The target is the bacterial tRNA(fMet)-specific endonuclease VapC.

Target sequence: MEKIWIDANAILRFLLKDNEEFYAKAYEIMKKADSGELKLLVSPLTIAEVVWTLESFYKISKDQISDTLITFICSESVEAEERDTLILSLNSYRENNVDFIDAYIAAHAINSGNKKVFTFDKKHFSRLNVELF

Starting binder: GLSERKILKMQATLVVERLQHLARNPNGNAAEFRAVRARGLELARELLEVDPAAARELRRAIRELAEERERRLRAQ

The predicted pose of the binder on its target:
Amino acid sequence: MEKIWIDANAILRFLLKDNEEFYAKAYEIMKKADSGELKLLVSPLTIAEVVWTLESFYKISKDQISDTLITFICSESVEAEERDTLILSLNSYRENNVDFIDAYIAAHAINSGNKKVFTFDKKHFSRLNVELF
Amino acid sequence: GLSERKILKMQATLVVERLQHLARNPNGNAAEFRAVRARGLELARELLEVDPAAARELRRAIRELAEERERRLRAQ
Repeated sequence: MEKIWIDANAILRFLLKDNEEFYAKAYEIMKKADSGELKLLVSPLTIAEVVWTLESFYKISKDQISDTLITFICSESVEAEERDTLILSLNSYRENNVDFIDAYIAAHAINSGNKKVFTFDKKHFSRLNVELF
Repeated sequence: GLSERKILKMQATLVVERLQHLARNPNGNAAEFRAVRARGLELARELLEVDPAAARELRRAIRELAEERERRLRAQ
């Protein structure tokens, strides 16, 4: 089984189907991953870019962004780095109405066991179950 | 994994969300609304083969959002 990295644009073209040529190519890769021919490697930075684009450009709700991306990264076809931290981040992002990056920092702190966060944004980080330094 | 049914349902959810935004903010977006609606109707045809209930729900949502958009344009 071959492992390949995919970028944010590949994920976006696949999810949105807004470019016929790019969609067709992305779909072929997703089908090979579904068949077990490929495993799709995904960076947390890629997920952050997808979240930002869906929210800022396409105005998709945090709830639907989170549900869609959790479904995607929990697939056996996908191997996301820091998968448990990403899931916690996506749930916190929608539940606490914070920027995804802040949710990710907090989730990483929690999962590492180093829960102290220094921040100038105490209002938003107080929602995120971390200890403010 | 990423079965055909799961893929189509994820895509349908995002189409509905995008159409909701375009319907609620209708000025200047007729071409985009038409394109996204057309994509949604094609998804409904594809869904019919794997999840007929989801296909019907998607068609209903698209119709309701088109009607909402028209209502908002008339109210201006």

All structures and effects on binding described here are computed predictions, not measurements.

Round 1 mutates binder leucine 43 to isoleucine, in helix 2, and the modelled interface improves. Leu43 only grazes the target's Lys17, whereas Ile43 rests against it, and binder Met10 picks up a contact with target Leu15. Branching nearer the backbone may fit the hydrocarbon stem of the lysine better. This variant becomes the baseline.

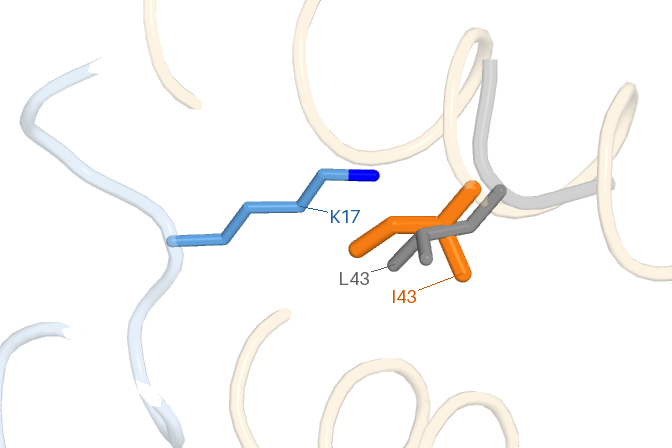
Leucine 43 to isoleucine beside target Lys17, with the old side chain in gray, the new one in orange and the target in blue. Dashes in these pictures mark polar contacts in a single prediction; the text counts only contacts that most of the models share.

Round 2 changes leucine 2 to threonine in the binder's opening loop, which is expected to reduce affinity sharply. Leu2 lies against target Phe72, Ser75 and Ser77, and its backbone hydrogen-bonds to Asp34. Thr2 holds no lasting contact. Binder Ser3 gains a bond to Asp34, but Lys6 and Met10 lose target Thr71 and Leu15, respectively. Threonine is probably too small and polar to anchor this end, and Leu2 stays.

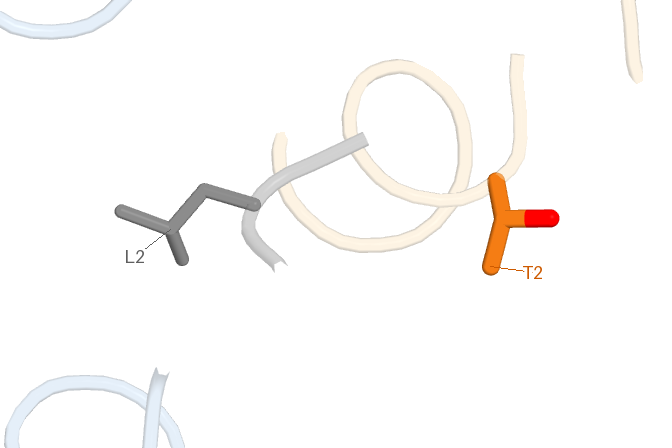
Leucine 2 to threonine, with the old binder laid onto the new pose and no target residue near enough to draw.

In round 3, arginine 18 to glutamine in helix 1 leaves predicted affinity about the same. Arg18 leans on target Tyr58 and hydrogen-bonds to its backbone, while Gln18 just brushes Leu16, Tyr58 and Ile60. The arginine's contacts therefore seem dispensable. The baseline is unchanged.

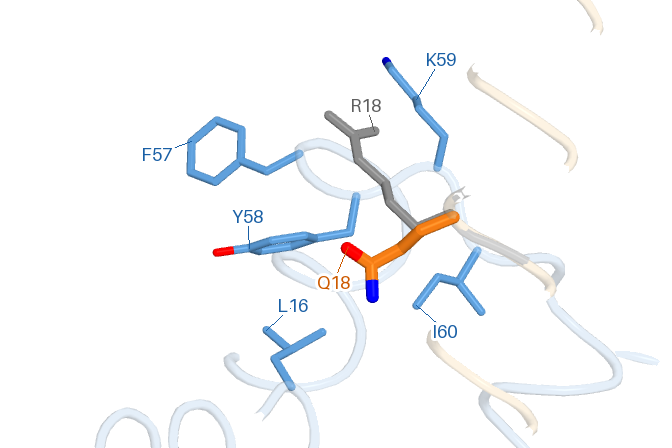
Arginine 18 to glutamine among target Leu16, Tyr58 and Ile60.

Round 4 pairs leucine 14 to alanine with glutamate 17 to leucine, both in helix 1, and the modelled interface deteriorates severely. In the baseline, Leu14 contacts target Leu15 and Ile60, while Glu17 meets Ile60 and Gln64 and hydrogen-bonds to Ser61. The variant cannot be placed reliably on the target. Lost hydrophobic bulk at position 14 is a plausible cause, but the mutations are not separated here. Both are dropped.

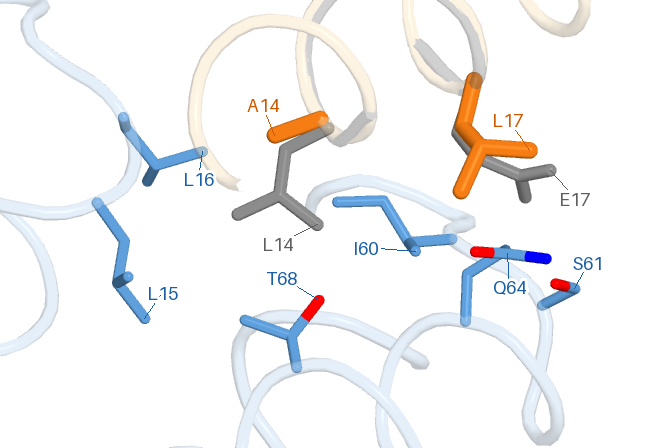
Leucine 14 to alanine and glutamate 17 to leucine, laid onto the earlier pose near target Leu15, Ile60, Ser61 and Gln64.

Round 5 takes glutamate 42 to lysine in helix 2, and the modelled interface holds level. Glu42 has no stable partner on the target, whereas Lys42 forms a salt bridge with target Glu20. Such pairs often repay little more than the cost of shedding water, which may apply here. The baseline keeps Glu42.

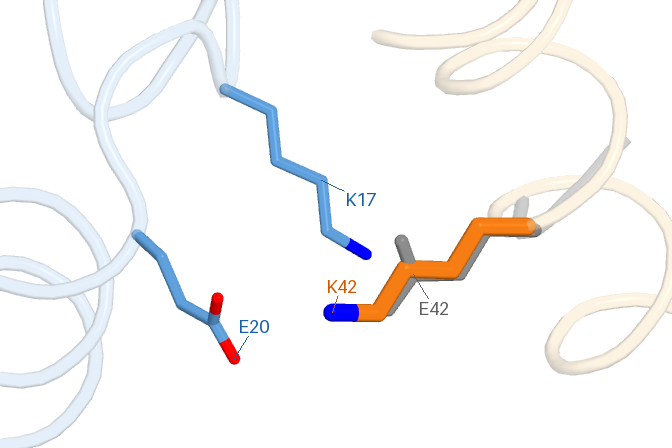
Glutamate 42 to lysine, with target Lys17 and Glu20.

Round 6, arginine 39 to isoleucine in helix 2, is expected to enhance affinity. Both residues sit against target Lys17 and Asp18, although only arginine hydrogen-bonds to the Lys17 backbone. Binder Arg18 gains target Ile60, while Leu2 loses target Ser77 and Met10 loses target Leu15 and Thr68. The contacts alone do not explain the gain, but removing a flexible positive side chain beside a lysine may help. Ile39 joins the baseline.

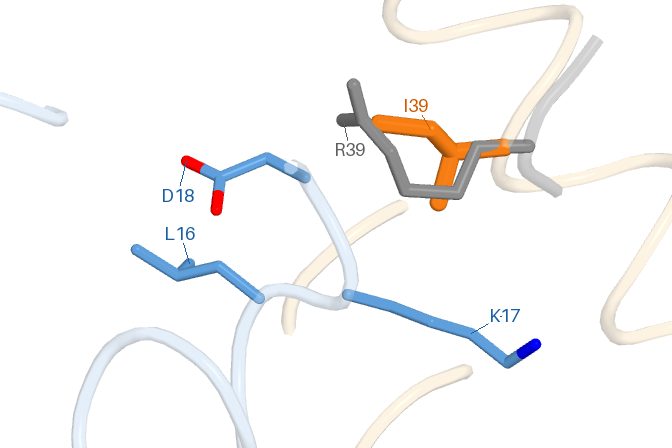
Arginine 39 to isoleucine beside target Leu16, Lys17 and Asp18.

Round 7 combines leucine 14 to arginine with histidine 21 to glutamine, and a large reduction in affinity is expected. The baseline sets Leu14 against target Leu15 and Ile60, and His21, further along helix 1, against target Lys59. No dependable arrangement emerges for the variant. A charge among hydrophobic residues is a likely problem, though position 21 may contribute. Neither mutation is kept.

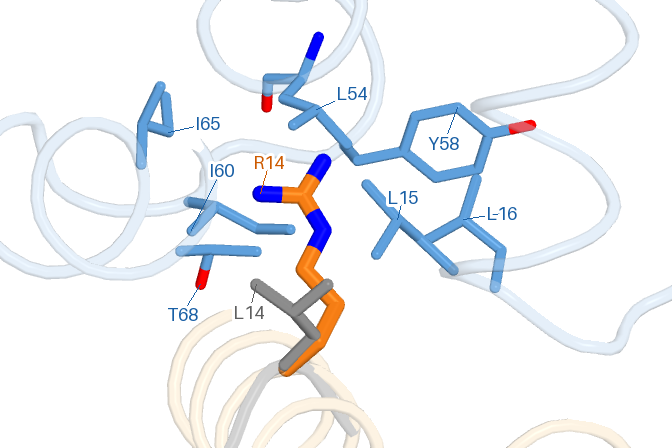
Leucine 14 to arginine, laid onto the earlier pose among target Leu15, Leu16, Leu54 and Ile60.

In round 8, with glycine 1 to glutamine and glutamate 17 to glycine, the modelled interface improves. At the binder's tip, either residue only skims target Asp34 and the Ser75 to Ser77 loop. Gly17 gives up the glutamate's hydrogen bonds to target Ser61 and scarcely reaches Ile60 and Gln64. Meanwhile, Leu2 regains target Ser77, and Met10 regains target Leu15 and Thr68. Removing the glutamate may let helix 1 settle better, but neither mutation can be credited alone. Both enter the baseline.

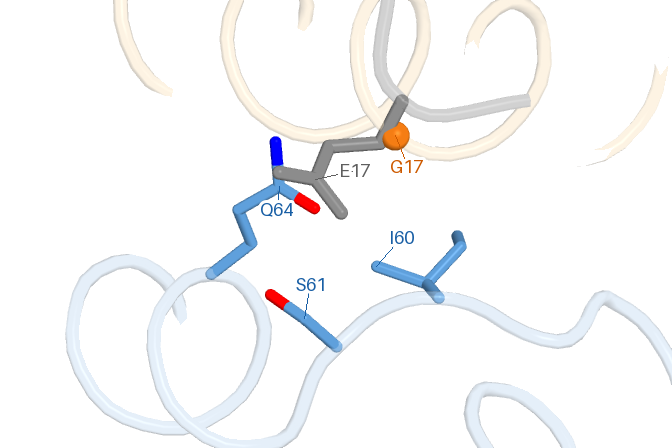
Glutamate 17 to glycine opposite target Ile60, Ser61 and Gln64.

Round 9 changes methionine 10 to isoleucine in helix 1, and the modelled interface deteriorates. Met10 spans target Leu15, Thr68, Thr71 and Phe72, of which Ile10 reaches only the threonines. Binder Thr13 gains target Thr68, but Leu14 loses target Leu54. The site seems to suit methionine's long, flexible chain better than a shorter branched one, and Met10 remains.

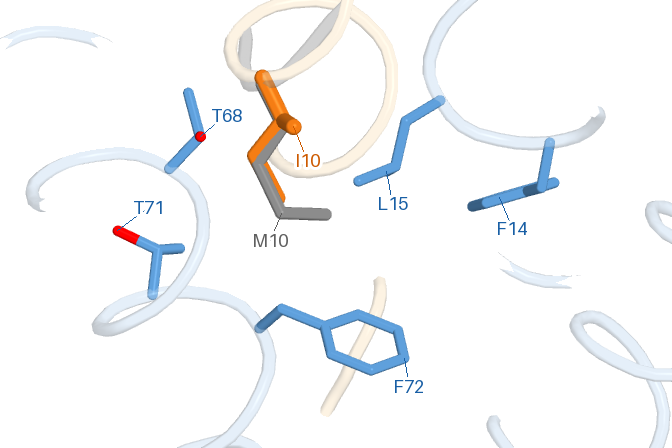
Methionine 10 to isoleucine among target Leu15, Thr68, Thr71 and Phe72.

Leucine 14 to histidine, in round 10, is expected to reduce affinity greatly. Leu14 now nestles among target Leu15, Leu16, Leu54, Ile60 and Thr68. His14 keeps all but Leu16 and adds a hydrogen bond to Thr68. Binder Ser3, Gln11 and Thr13 also gain contacts, while Met10 loses target Leu15 and Phe72. The additions apparently cannot offset a polar ring in a largely hydrophobic pocket. The baseline stands.

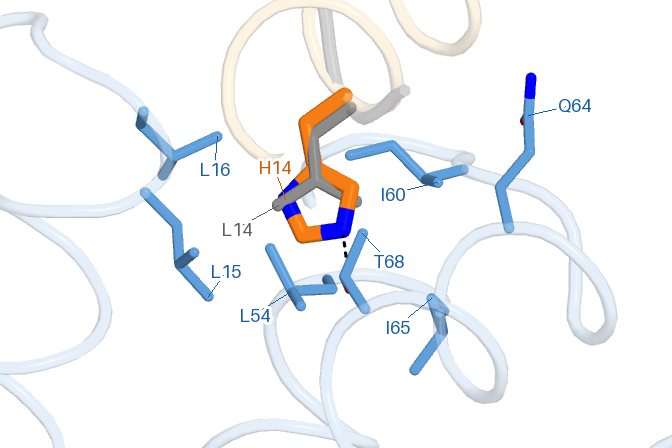
Leucine 14 to histidine, with target Leu15, Leu16, Leu54, Ile60 and Thr68.

Round 11 mutates leucine 14 to lysine, and the modelled interface deteriorates drastically. The leucine's fit in that same pocket gives way to a complex too uncertain to interpret. This single mutation suggests that burying a charge here is costly, consistent with the arginine variant in round 7. Leu14 is retained.

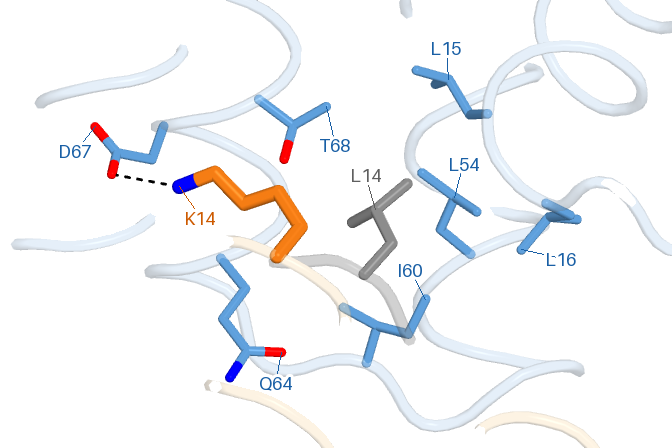
Leucine 14 to lysine near target Leu15, Leu16, Leu54, Ile60 and Thr68.

Round 12 shortens isoleucine 39 to valine, with little change in predicted affinity. Ile39 presses on target Lys17 and Asp18, whereas Val39 makes only glancing contact with Leu16 and Lys17. The gain in round 6 may thus owe more to removing arginine than to isoleucine's particular fit. Ile39 stays in the baseline.

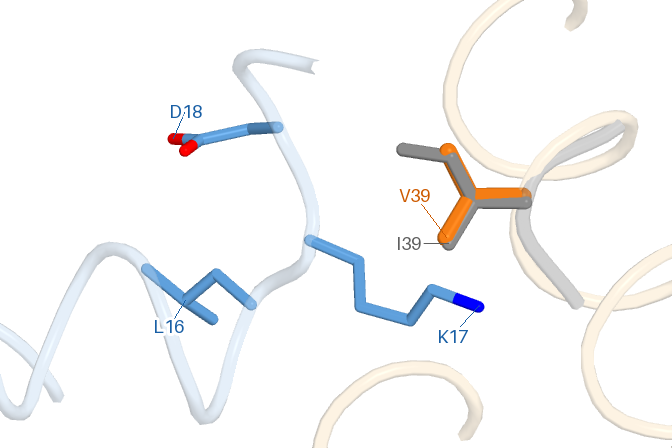
Isoleucine 39 to valine beside target Leu16, Lys17 and Asp18.

In round 13, histidine 21 to tyrosine leaves the modelled interface about as favorable as before. Either ring lies along target Lys59, and binder Arg18 trades its contact with target Ile60 for a hydrogen bond to the Tyr58 backbone. The two rings appear to serve equally well. His21 is kept.

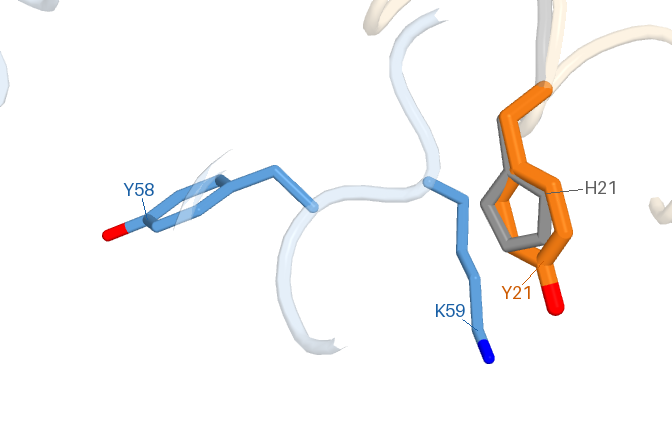
Histidine 21 to tyrosine next to target Tyr58 and Lys59.

Round 14 introduces glutamine 20 to arginine in helix 1 and isoleucine 43 to arginine in helix 2, a pair expected to reduce affinity steeply. Arg20 preserves the glutamine's hydrogen bond to target Gln64, and the backbone of binder Thr13 gains one there. Arg43 still contacts target Lys17, but brings a positive charge close to it. Binder Gln11 and Ile39 both lose Lys17, and Ile39 also loses Asp18. Repulsion is a reasonable explanation, although Arg43 is not tested alone. Both mutations are discarded.

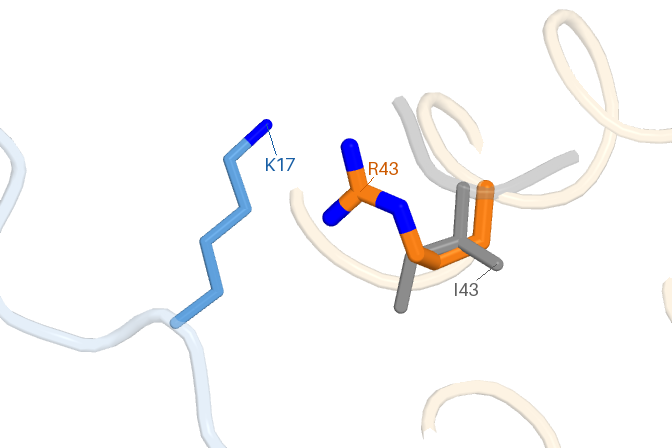
Isoleucine 43 to arginine beside target Lys17.

Round 15, leucine 2 to phenylalanine, is roughly neutral for predicted affinity. Phe2 keeps the leucine's contacts with target Met30, Phe72, Ser75 and Ser77 and extends to Val78. Its backbone still bonds to target Asp34, while the bond to Ser77 passes to binder Gln1. The site seems to accept a larger hydrophobic group without rewarding it. The baseline keeps Leu2.

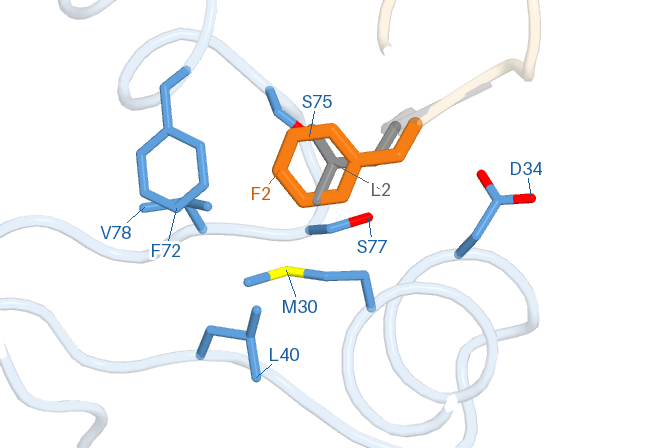
Leucine 2 to phenylalanine among target Met30, Asp34, Phe72, Ser75, Ser77 and Val78.

Round 16 couples arginine 18 to methionine with isoleucine 43 to glutamine, and the modelled interface deteriorates. Met18 retains target Tyr58 and Ile60 and adds Leu16. Gln43, like isoleucine, contacts target Lys17, but binder Ile39 loses target Asp18. These small shifts do not clearly explain the result. Glutamine may suit the lysine's stem less well, though either mutation could be responsible. Neither is carried forward.

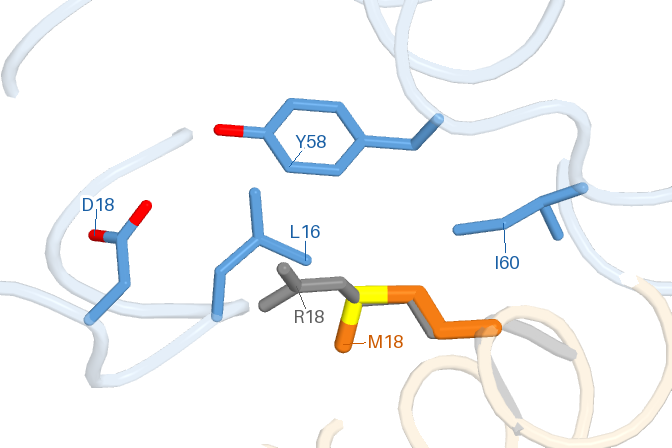
Arginine 18 to methionine among target Leu16, Asp18, Tyr58 and Ile60.

The best design overall is the baseline set in round 8, carrying glycine 1 to glutamine, glutamate 17 to glycine, arginine 39 to isoleucine and leucine 43 to isoleucine. Its interface is confidently modelled, and its predicted affinity is far better than that of the starting binder.

Final binder: QLSERKILKMQATLVVGRLQHLARNPNGNAAEFRAVRAIGLEIARELLEVDPAAARELRRAIRELAEERERRLRAQ

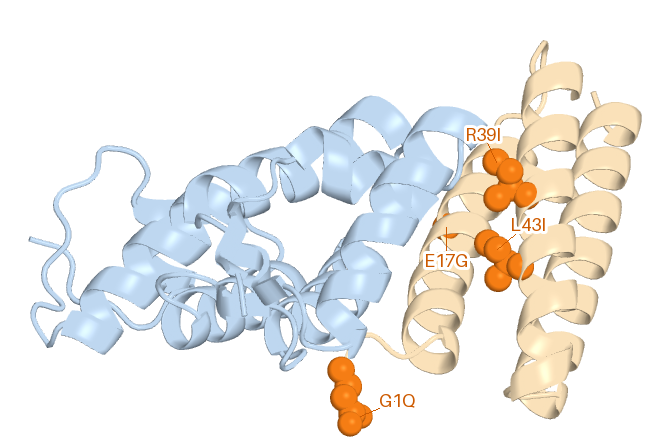
The whole final complex, with the target in pale blue, the binder in pale orange and side chains that differ from the start as orange spheres.

The predictions favor a binder built around hydrophobic side chains at positions 2, 10 and 14. Leu14 fills the pocket of target Leu15, Leu16, Leu54, Ile60 and Thr68, and every variant replacing it fares far worse. Position 10 favors methionine's reach to target Leu15 and Phe72, and position 2 takes leucine or phenylalanine against target Met30 and Phe72. Around target Lys17, the preference is for branched, uncharged residues, with isoleucine at 43 and isoleucine or valine at 39. Binder Glu46 forms a salt bridge with that lysine, and Gln11 hydrogen-bonds to target Tyr23 and the Phe14 backbone, though neither is tested by mutation.

Binder positions 18, 21 and 42 tolerate the single substitutions tried, and position 17 can do without a side chain, at least alongside Gln1. The predictions argue against polar or charged residues at 14, a small polar residue at 2, a shorter branched one at 10 and, probably, arginine at 39 or 43. An added hydrogen bond or salt bridge is not by itself expected to enhance affinity, so preserving the hydrophobic fit comes first.